The target is a bacterial HopJ type III effector protein.

Target sequence: MTPEELIARIRQGDRIAFTDTVEAIDSAYHFTPTEFRNGRGDDVVINPAGTNSGSCKIFGFARLHRLSVTETLALFGDYYWEDVLGRPDGDDHRNIRTFMKYGWEGISFPKSPLAPR

Starting nanobody, numbered sequentially along its chain: QVQLVESGGGLVQAGGSLRLSCAASGFPIDGSLVAWYRQAPGKQRELVAAINDGSFIYYADFVKGRFTISRGNAKNTVYLQMNSLSVEDTAVYYCATLPVPPTRGGGSYWGQGTQVTVSS

The predicted pose of the binder on its target:
Amino acid sequence: MTPEELIARIRQGDRIAFTDTVEAIDSAYHFTPTEFRNGRGDDVVINPAGTNSGSCKIFGFARLHRLSVTETLALFGDYYWEDVLGRPDGDDHRNIRTFMKYGWEGISFPKSPLAPR
Amino acid sequence: QVQLVESGGGLVQAGGSLRLSCAASGFPIDGSLVAWYRQAPGKQRELVAAINDGSFIYYADFVKGRFTISRGNAKNTVYLQMNSLSVEDTAVYYCATLPVPPTRGGGSYWGQGTQVTVSS
């Protein structure tokens, strides 16, 4: 699936598997593991380069394409719909839960983790 | 203050239908991600359906096309139309807003719940 097809399906409200998201990103971009921050204040999640690669790819991709918070969350597939929304008081998937609270204002990359192939 | 009030619950025969409403006050619901949860006695709360201001609608697998979530923006309300009800659907149903900026309110907001009882 191309990035353009992925974005069109997300915007139509289609349910997308997390693995299909990652495959679409990997098919179109070279990934460079990059440190990034998510959240604010005491809630901040600091992601060292080489950790949380799925989140790094998804946030990097969604920023490049100017996706909304809701569109970006949908790229996580059932990690978002089932794991996070199914247990709203849980403490797993810290990057997803933190992004729900702070949105794009909490996301900081020193440089894009993605470059077009 | 922000309030969510559920209504429309009650006693219904198996195979029957109910329409639940979640009325919001203190904020416009049309910018929020709103979800219906349910909890039967002695069981964990589970997600039923969710809707946002875009095209995103989610249904749990157990819904199997029987329920429809919708938004009534003019009434600041989200609905859950429940058809083909069975005894397994008996629970307290809650609506909640989920924390999505810019609708920051410091976290999730929950209603007090409405009882749905399905008799065989």
């Amino acid at each position: 699936m191309t990035p353009e097809e992925l974005i069109a399906r997300i915007r139509q409200g289609d349910r997308i598997a997390f693995t299909d998201t990652v495959e679409a990103i990997d098919s179109a971009y070279h990934f460079t593991p990059t440190e990034f921050r998510n959240g604010r204040g005491d809630d901040v999640v600091i992601n060292p380069a080489g950790t949380n690669s799925g989140s790094c790819k998804i946030f990097g991709f969604a920023r490049l394409h100017r996706l909304s918070v809701t569109e970006t969350l949908a790229l996580f597939g059932d990690y978002y719909w089932e794991d996070v929304l199914g247990r709203p008081d849980g403490d797993d998937h810290r990057n997803i839960r933190t992004f729900m609270k702070y949105g794009w204002e909490g996301i900081s990359f020193p440089k894009s983790p993605l470059a077009p192939r | 203050q922000v309030q969510l009030v559920e209504s429309g619950g009650g006693l219904v025969q198996a195979g029957g239908s109910l329409r639940l409403s979640c009325a919001a006050s203190g904020f416009p619901i049309d910018g929020s991600l709103v979800a219906w949860y349910r909890q039967a006695p002695g069981k964990q709360r589970e997600l039923v359906a969710a809707i946002n201001d875009g095209s995103f609608i989610y249904y749990a697998d157990f819904v199997k096309g029987r329920f429809t979530i919708s938004r009534g923006n003019a009434k600041n309300t989200v609905y859950l139309q429940m058809n083909s009800l069975s005894v397994e659907d008996t629970a307290v149903y809650y609506c909640a807003t989920l924390p999505v900026p810019p609708t920051r309110g410091g976290g999730s907001y929950w209603g007090q719940g409405t009882q749905v009882t399905v008799s065989s």

Every structure and binding outcome here is a computed prediction, not a measurement.

## Mutant 1

Problem: The starting nanobody, our first template, takes L to M at position 33, Y to E at position 59 and P to Y at position 99. Is this a gain or a loss for predicted binding?

Solution: Seemingly a loss. Binder M33 now meets target T70 and W81, and binder Y99 reaches target V69, M100 and G103, whereas their predecessors only grazed the surface. But binder E59 holds no contact, the pose shifts, and binder F56 and Y58 lose packing on target I10, A74 and R15. These losses may outweigh the gains.

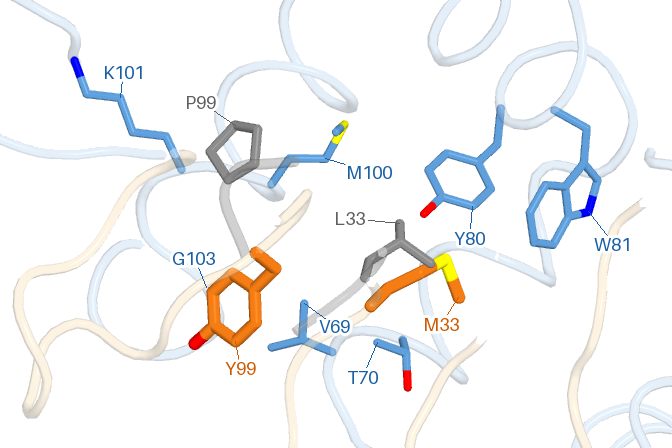
P to Y at position 99 and L to M at position 33 near target V69, T70 and W81, with old side chains gray, new ones orange and target residues blue. Each close-up shows one of several predicted models, with close polar atoms joined by dashes; the text follows the consensus of the predictions, so the two can differ.

## Mutant 2

Problem: Which label fits Y to G at position 58: beneficial, detrimental or neutral?

Solution: Detrimental, by prediction. In the template, this CDR2 tyrosine lies against target R15 and W81; the mutant cannot be placed reliably. Aromatic rings pair well with arginine and tryptophan, and glycine presumably removes that support.

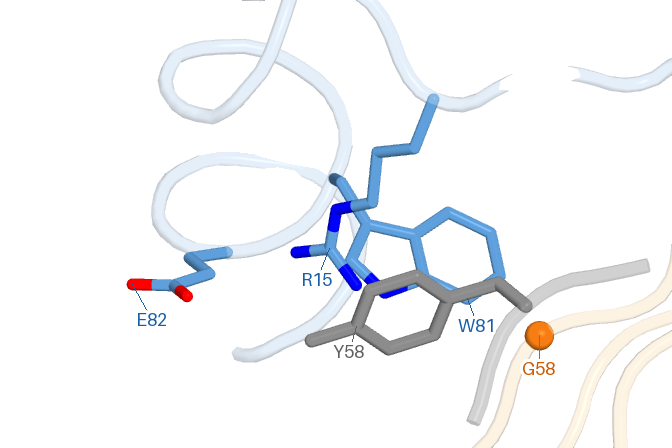
Y to G at position 58, beside target R15, W81 and E82.

## Mutant 3

Problem: Take L to W at position 33, S to Q at position 55 and P to L at position 101. Is predicted binding increased, decreased or unchanged?

Solution: Greatly decreased. In the template, binder S55 hydrogen-bonds to the backbone of target R11, binder P101 rests on target M100, Y102 and G103, and binder L33 grazes target Y80. Without a trustworthy mutant pose, we cannot say which contact fails.

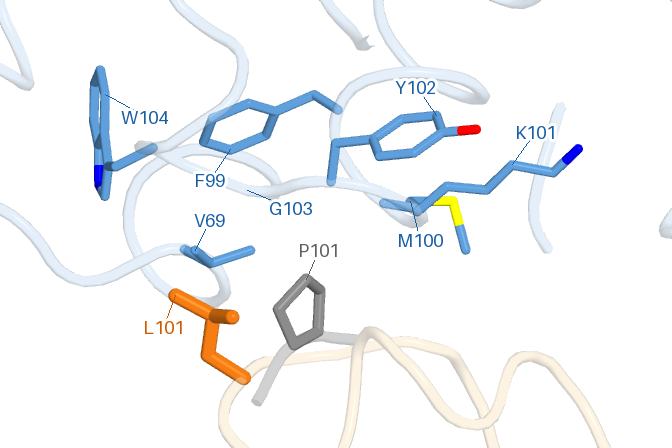
P to L at position 101, near target M100, Y102 and G103.

## Mutant 4

Problem: How would you rate Y to M at position 58 with P to E at position 99: helps, hurts or neutral?

Solution: It hurts predicted binding, and the pose is uncertain. The binder loses its ring against target R15 and W81, while a charge replaces a proline that brushed the nonpolar target M100. Either could be responsible.

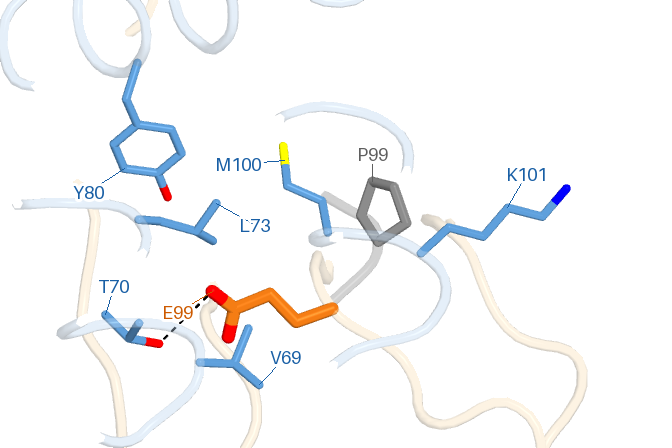
P to E at position 99, near target V69, L73 and M100.

## Mutant 5

Problem: What is the binding consequence of L to W at position 33 alone?

Solution: Sharply reduced binding is predicted. This CDR1 leucine only skims target Y80, yet tryptophan leaves no dependable pose, perhaps because its rigid bulk does not fit. This edit could suffice to explain mutant 3.

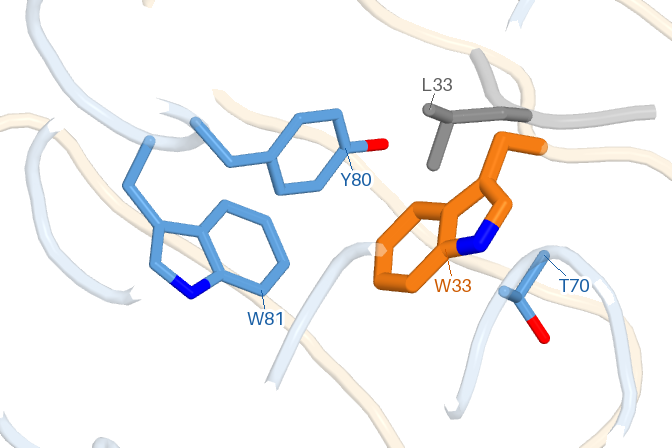
L to W at position 33, beside target T70, Y80 and W81.

## Mutant 6

Problem: Would Y to D at position 58 be an affinity-maturing edit?

Solution: No, it severely erodes predicted affinity. You might expect aspartate to pair with target R15, but no convincing pose emerges. A short, charged side chain probably cannot replace a ring spanning target R15 and W81.

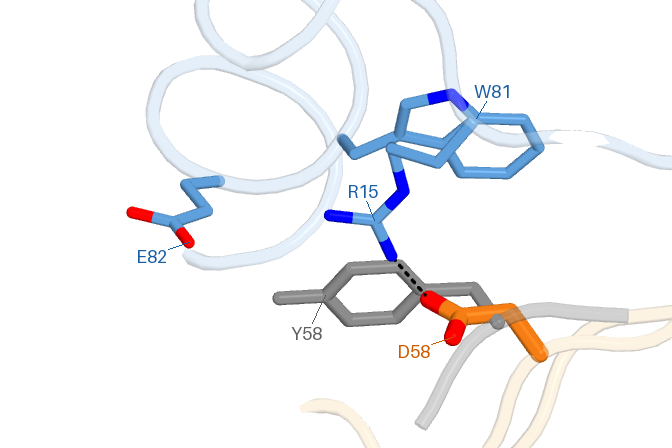
Y to D at position 58, near target R15, W81 and E82.

## Mutant 7

Problem: Combine F to A at position 56, Y to D at position 58 and Y to R at position 59. A gain or a loss, in your view?

Solution: A predicted loss, so the starting nanobody remains the template. Its F56 covers target I10, G13, T70, A74 and W81, and its Y58 and, faintly, Y59 meet target R15. Removing all three rings likely strips CDR2 of much of its packing, though the mutant's pose is too uncertain to inspect.

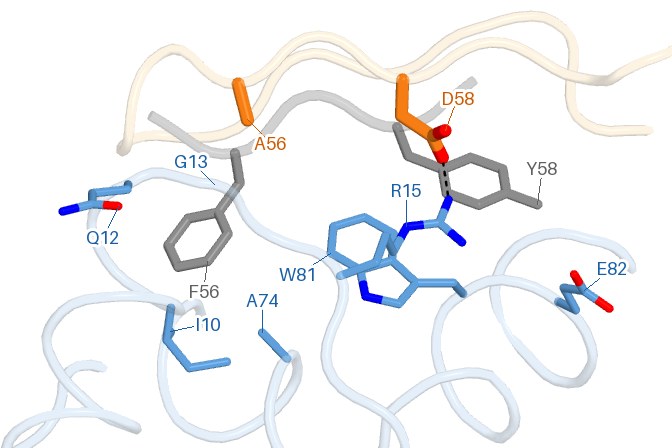
F to A at position 56 and Y to D at position 58, near target I10, R15 and W81.

## Mutant 8

Problem: Is V to I at position 100 with P to G at position 101 beneficial, detrimental or neutral?

Solution: Beneficial in the prediction, and this becomes the template. In CDR3, I100 packs against target V69, L73 and M100, a hydrophobic patch that valine hardly reached. Binder G101 trades proline's packing for a backbone hydrogen bond with target M100; glycine offers flexibility and an amide hydrogen that proline lacks. Elsewhere, binder N52 gains a hydrogen bond to target T70, while binder F56 leaves target G13 and W81. Either edit may drive the gain.

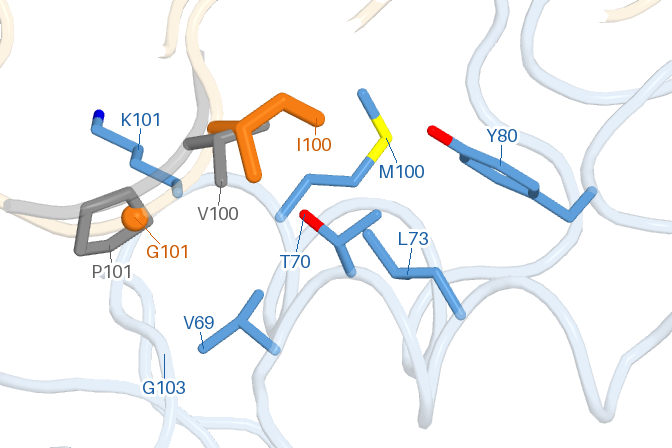
P to G at position 101 and V to I at position 100, near target V69, L73 and M100.

## Mutant 9

Problem: CDR2 takes N to S at position 52, F to I at position 56 and Y to H at position 58. Is predicted binding increased, decreased or unchanged?

Solution: Increased, and all three edits carry forward. Binder S52 touches target T70 without the former hydrogen bond. Binder I56 meets target E71 and W81, where phenylalanine met I10, T70 and E71. Binder H58 keeps a ring against target R15 and W81 and adds a hydrogen bond to E82. Binder D61 also no longer sits near that acid, possibly easing repulsion. We cannot credit any one edit.

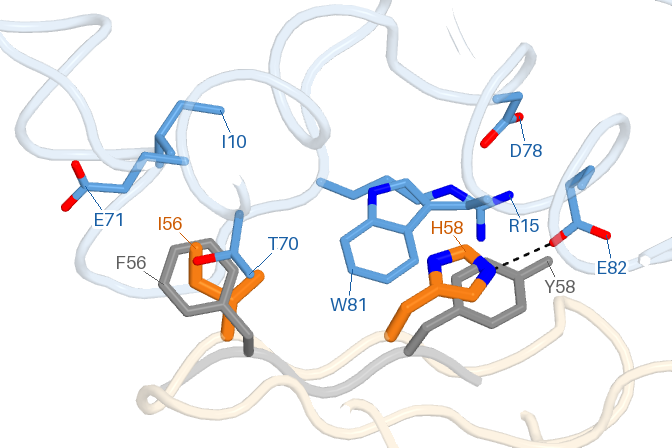
F to I at position 56 and Y to H at position 58, near target R15, E71, W81 and E82.

## Mutant 10

Problem: Consider H to W at position 58, G to Y at position 101 and T to D at position 103. Does this help, hurt or do neither?

Solution: It hurts, by prediction. Binder W58 retains the packing but loses the hydrogen bond to target E82. Binder Y101 keeps its backbone bond and spreads over target V69, Y102 and G103, while binder I100 loses target V69 and M100, suggesting that tyrosine displaces its neighbor. Binder position 103 stays marginal.

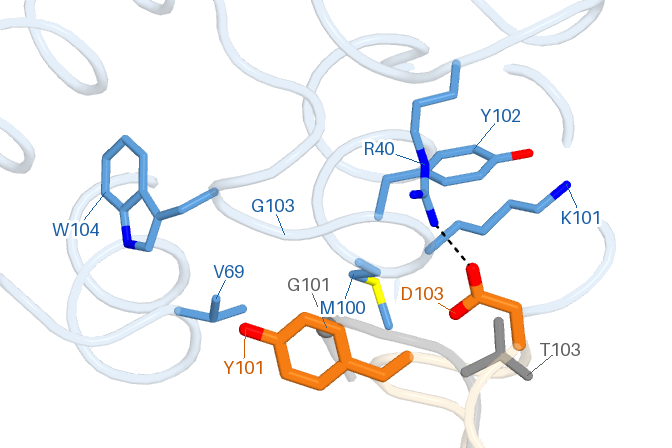
G to Y at position 101 and T to D at position 103, near target V69, M100 and Y102.

## Mutant 11

Problem: How would you summarize the effect of L to F at position 98?

Solution: Enhanced binding is predicted, and F98 joins the template. Leucine at this CDR3 position scarcely reaches target L85 and P88; phenylalanine presses against both and against target M100. The larger ring plausibly fills a hydrophobic gap. Binder L47 also regains target L85, while binder I100 loses target M100 and binder G101 moves its backbone bond to target K101.

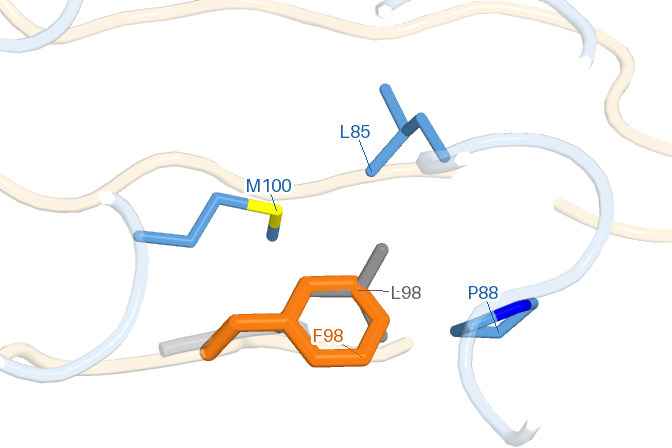
L to F at position 98, beside target L85, P88 and M100.

## Mutant 12

Problem: Would F to L at position 98, I to L at position 100 and R to M at position 104 together mature affinity?

Solution: No, they erode predicted affinity. Binder L98 keeps target L85 and P88 but misses M100. Binder L100 makes only glancing contacts, where isoleucine packed against target V69 and Y102, and binder position 104 loses a faint touch on target Y102. Shape seems to matter here as well as hydrophobicity, although these edits are not separated.

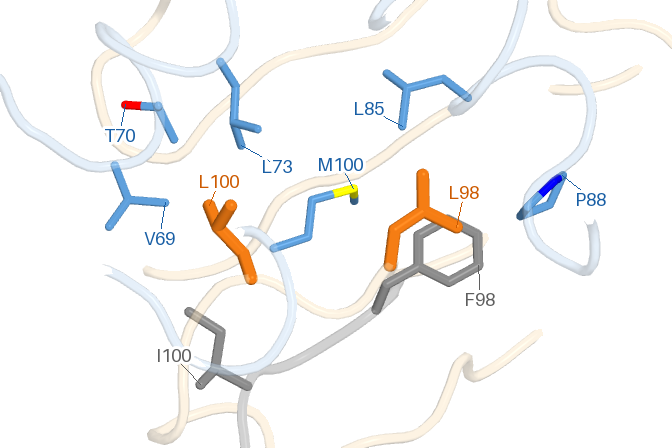
I to L at position 100 and F to L at position 98 near target V69, L85 and M100, with the old binder laid onto the new pose.

## Mutant 13

Problem: Try I to S at position 56, G to Y at position 101 and P to Y at position 102. Gain or loss for predicted binding?

Solution: Seemingly a loss. Binder Y101 preserves the backbone bond to target K101. Binder Y102 keeps proline's contact with target E105, adds target Y102, and exchanges a hydrogen bond to target R40 for one to the E105 backbone. The cost may lie elsewhere: the small binder S56 gives up target E71 and W81, and binder D61 loses its salt bridge to target R15.

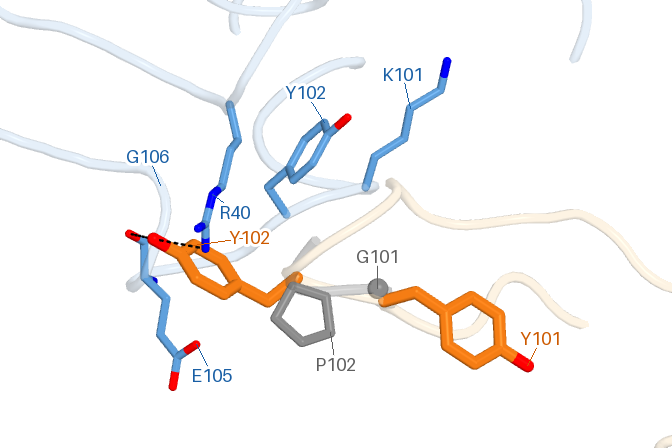
P to Y at position 102 and G to Y at position 101, near target K101, Y102 and E105.

## Mutant 14

Problem: Would you label T to P at position 103 beneficial, detrimental or neutral?

Solution: About neutral in the prediction, so the template stays. Neither residue holds a target contact, which may explain the tolerance. Elsewhere, changes seem to balance: binder A50 gains target W81 and binder G101 bonds to target M100, while binder F98 loses target L85 and M100.

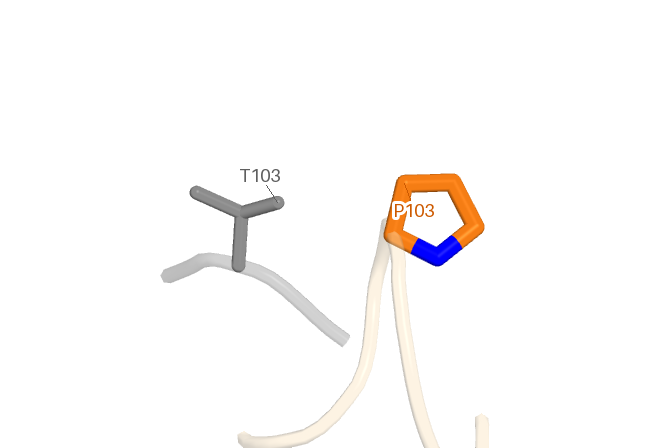
T to P at position 103, with the old binder laid onto the new pose and no target residue close enough to draw.

## Mutant 15

Problem: With G to L at position 105, is predicted binding increased, decreased or unchanged?

Solution: Essentially unchanged, and the edit is not kept. Glycine brushes target K101 and Y102, while leucine finds no lasting partner. This stretch of CDR3 appears to lie at the edge of the interface, where added bulk earns little.

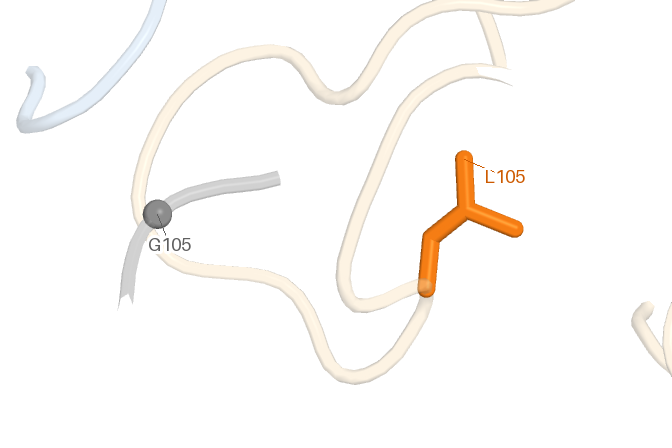
G to L at position 105, with the old binder overlaid on the new pose and no target residue within drawing range.

## Mutant 16

Problem: How do you rate I to L at position 56: helps, hurts or neutral?

Solution: Neutral, by prediction, and the template keeps I56. Leucine retains target E71 and swaps target W81 for I10. One hydrophobic contact apparently substitutes for another.

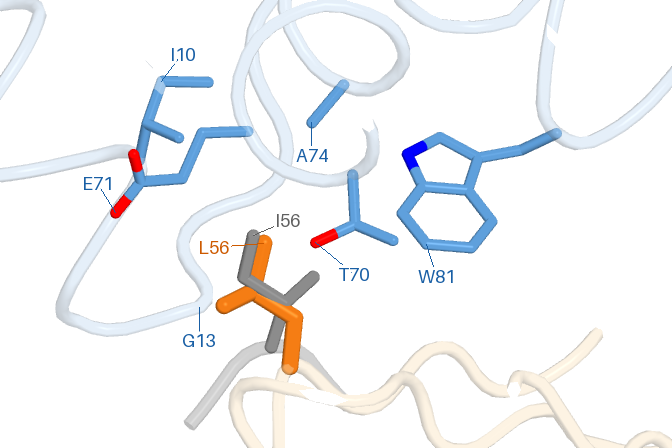
I to L at position 56, near target I10, E71 and W81.

## Mutant 17

Problem: What does H to Y at position 58 mean for binding?

Solution: Predicted binding is about unaltered, so H58 stays. Both rings lie against target R15 and W81. Tyrosine also hydrogen-bonds to target E82, which histidine does not do in the current template's model, yet this brings no clear advantage. A single ring with a polar group seems to serve in either form.

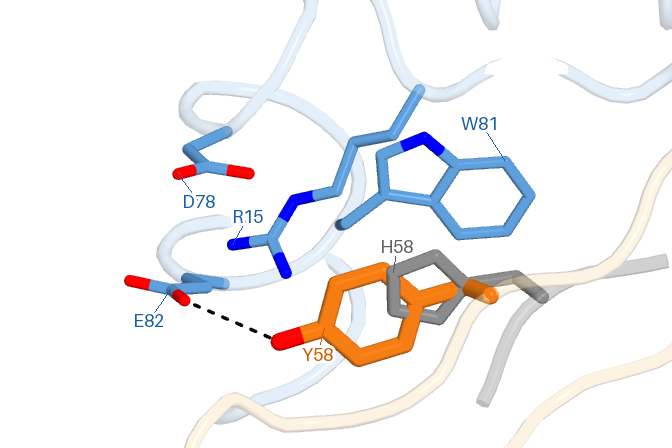
H to Y at position 58, beside target R15, W81 and E82.

## Mutant 18

Problem: Would P to T at position 28, D to E at position 53 and T to P at position 103 count as affinity-maturing?

Solution: Yes, predicted affinity improves, and all three enter the template. In CDR2, D53 hydrogen-bonds only to target T70; the longer E53 bonds to target S68 and T70 and packs against the latter, despite the nearby negative charge of target E71. Binder Y37, A50 and Y59 gain contacts with target L85, W81 and R15, respectively. Binder positions 28 and 103 hold no contacts, and the latter edit is neutral alone. Glutamate's reach is thus a plausible explanation, but no mutant isolates it.

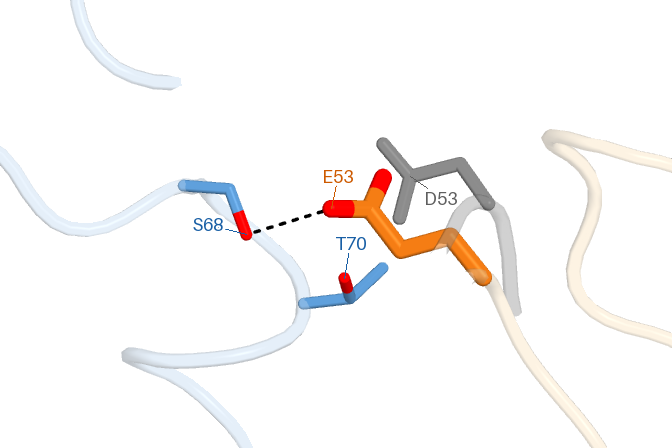
D to E at position 53, beside target S68 and T70.

## Mutant 19

Problem: Is E to N at position 53 with G to Q at position 106 a gain or a loss?

Solution: A predicted loss. Binder N53 keeps a hydrogen bond to target T70 but loses the packing there and the bond to target S68. Binder position 106 only grazes target K101 either way. Asparagine, like aspartate, may be too short, though the second edit could contribute.

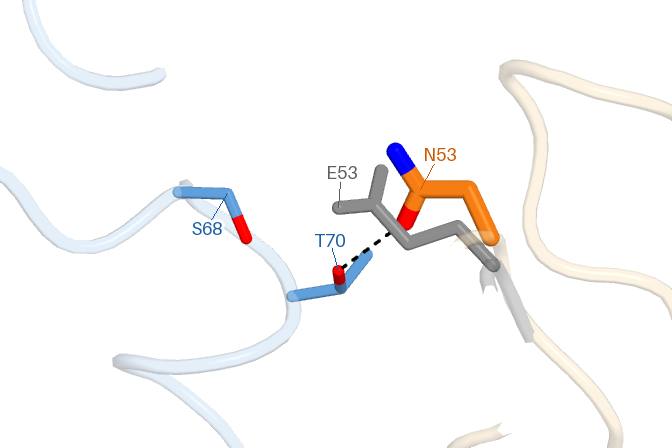
E to N at position 53, beside target S68 and T70.

## What the predictions favor

The best design overall is mutant 18, predicted to bind far better than the starting nanobody. It carries T28, S52, E53, I56, H58, F98, I100, G101 and P103.

Final sequence: QVQLVESGGGLVQAGGSLRLSCAASGFTIDGSLVAWYRQAPGKQRELVAAISEGSIIHYADFVKGRFTISRGNAKNTVYLQMNSLSVEDTAVYYCATFPIGPPRGGGSYWGQGTQVTVSS

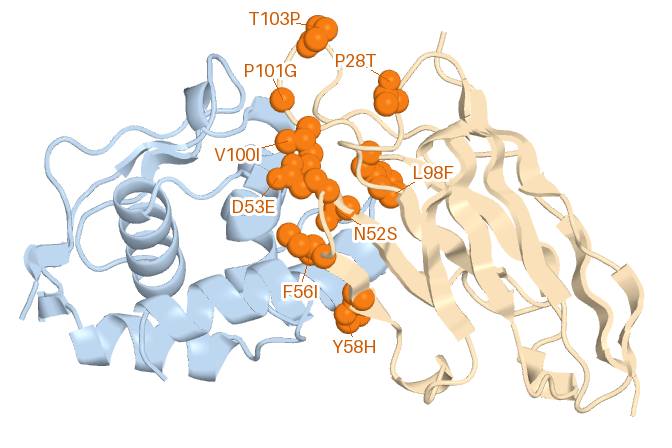
The whole final complex, with the target pale blue, the binder pale orange and side chains that differ from the start as orange spheres.

In CDR2, the predictions favor histidine or tyrosine at position 58 against target R15 and W81, and a hydrophobe such as isoleucine or leucine at position 56. Position 53 seems to need a polar side chain long enough to reach both target S68 and T70.

In CDR3, they favor phenylalanine at position 98 against target L85 and P88, and the pairing of isoleucine at 100, against target V69, with glycine at 101, bonded to the backbone of target M100 and K101. The framework contributes too: binder Y37 and W110 rest on target P88, and binder D61 forms a salt bridge with target R15.

The predictions argue against tryptophan at binder position 33 and glycine or aspartate at 58. Less certainly, since these come with other edits, they disfavor small residues at 56 and tyrosine at 101. Edits at binder positions 103 and 105 offer little alone, and added bulk is best avoided wherever it costs existing contacts.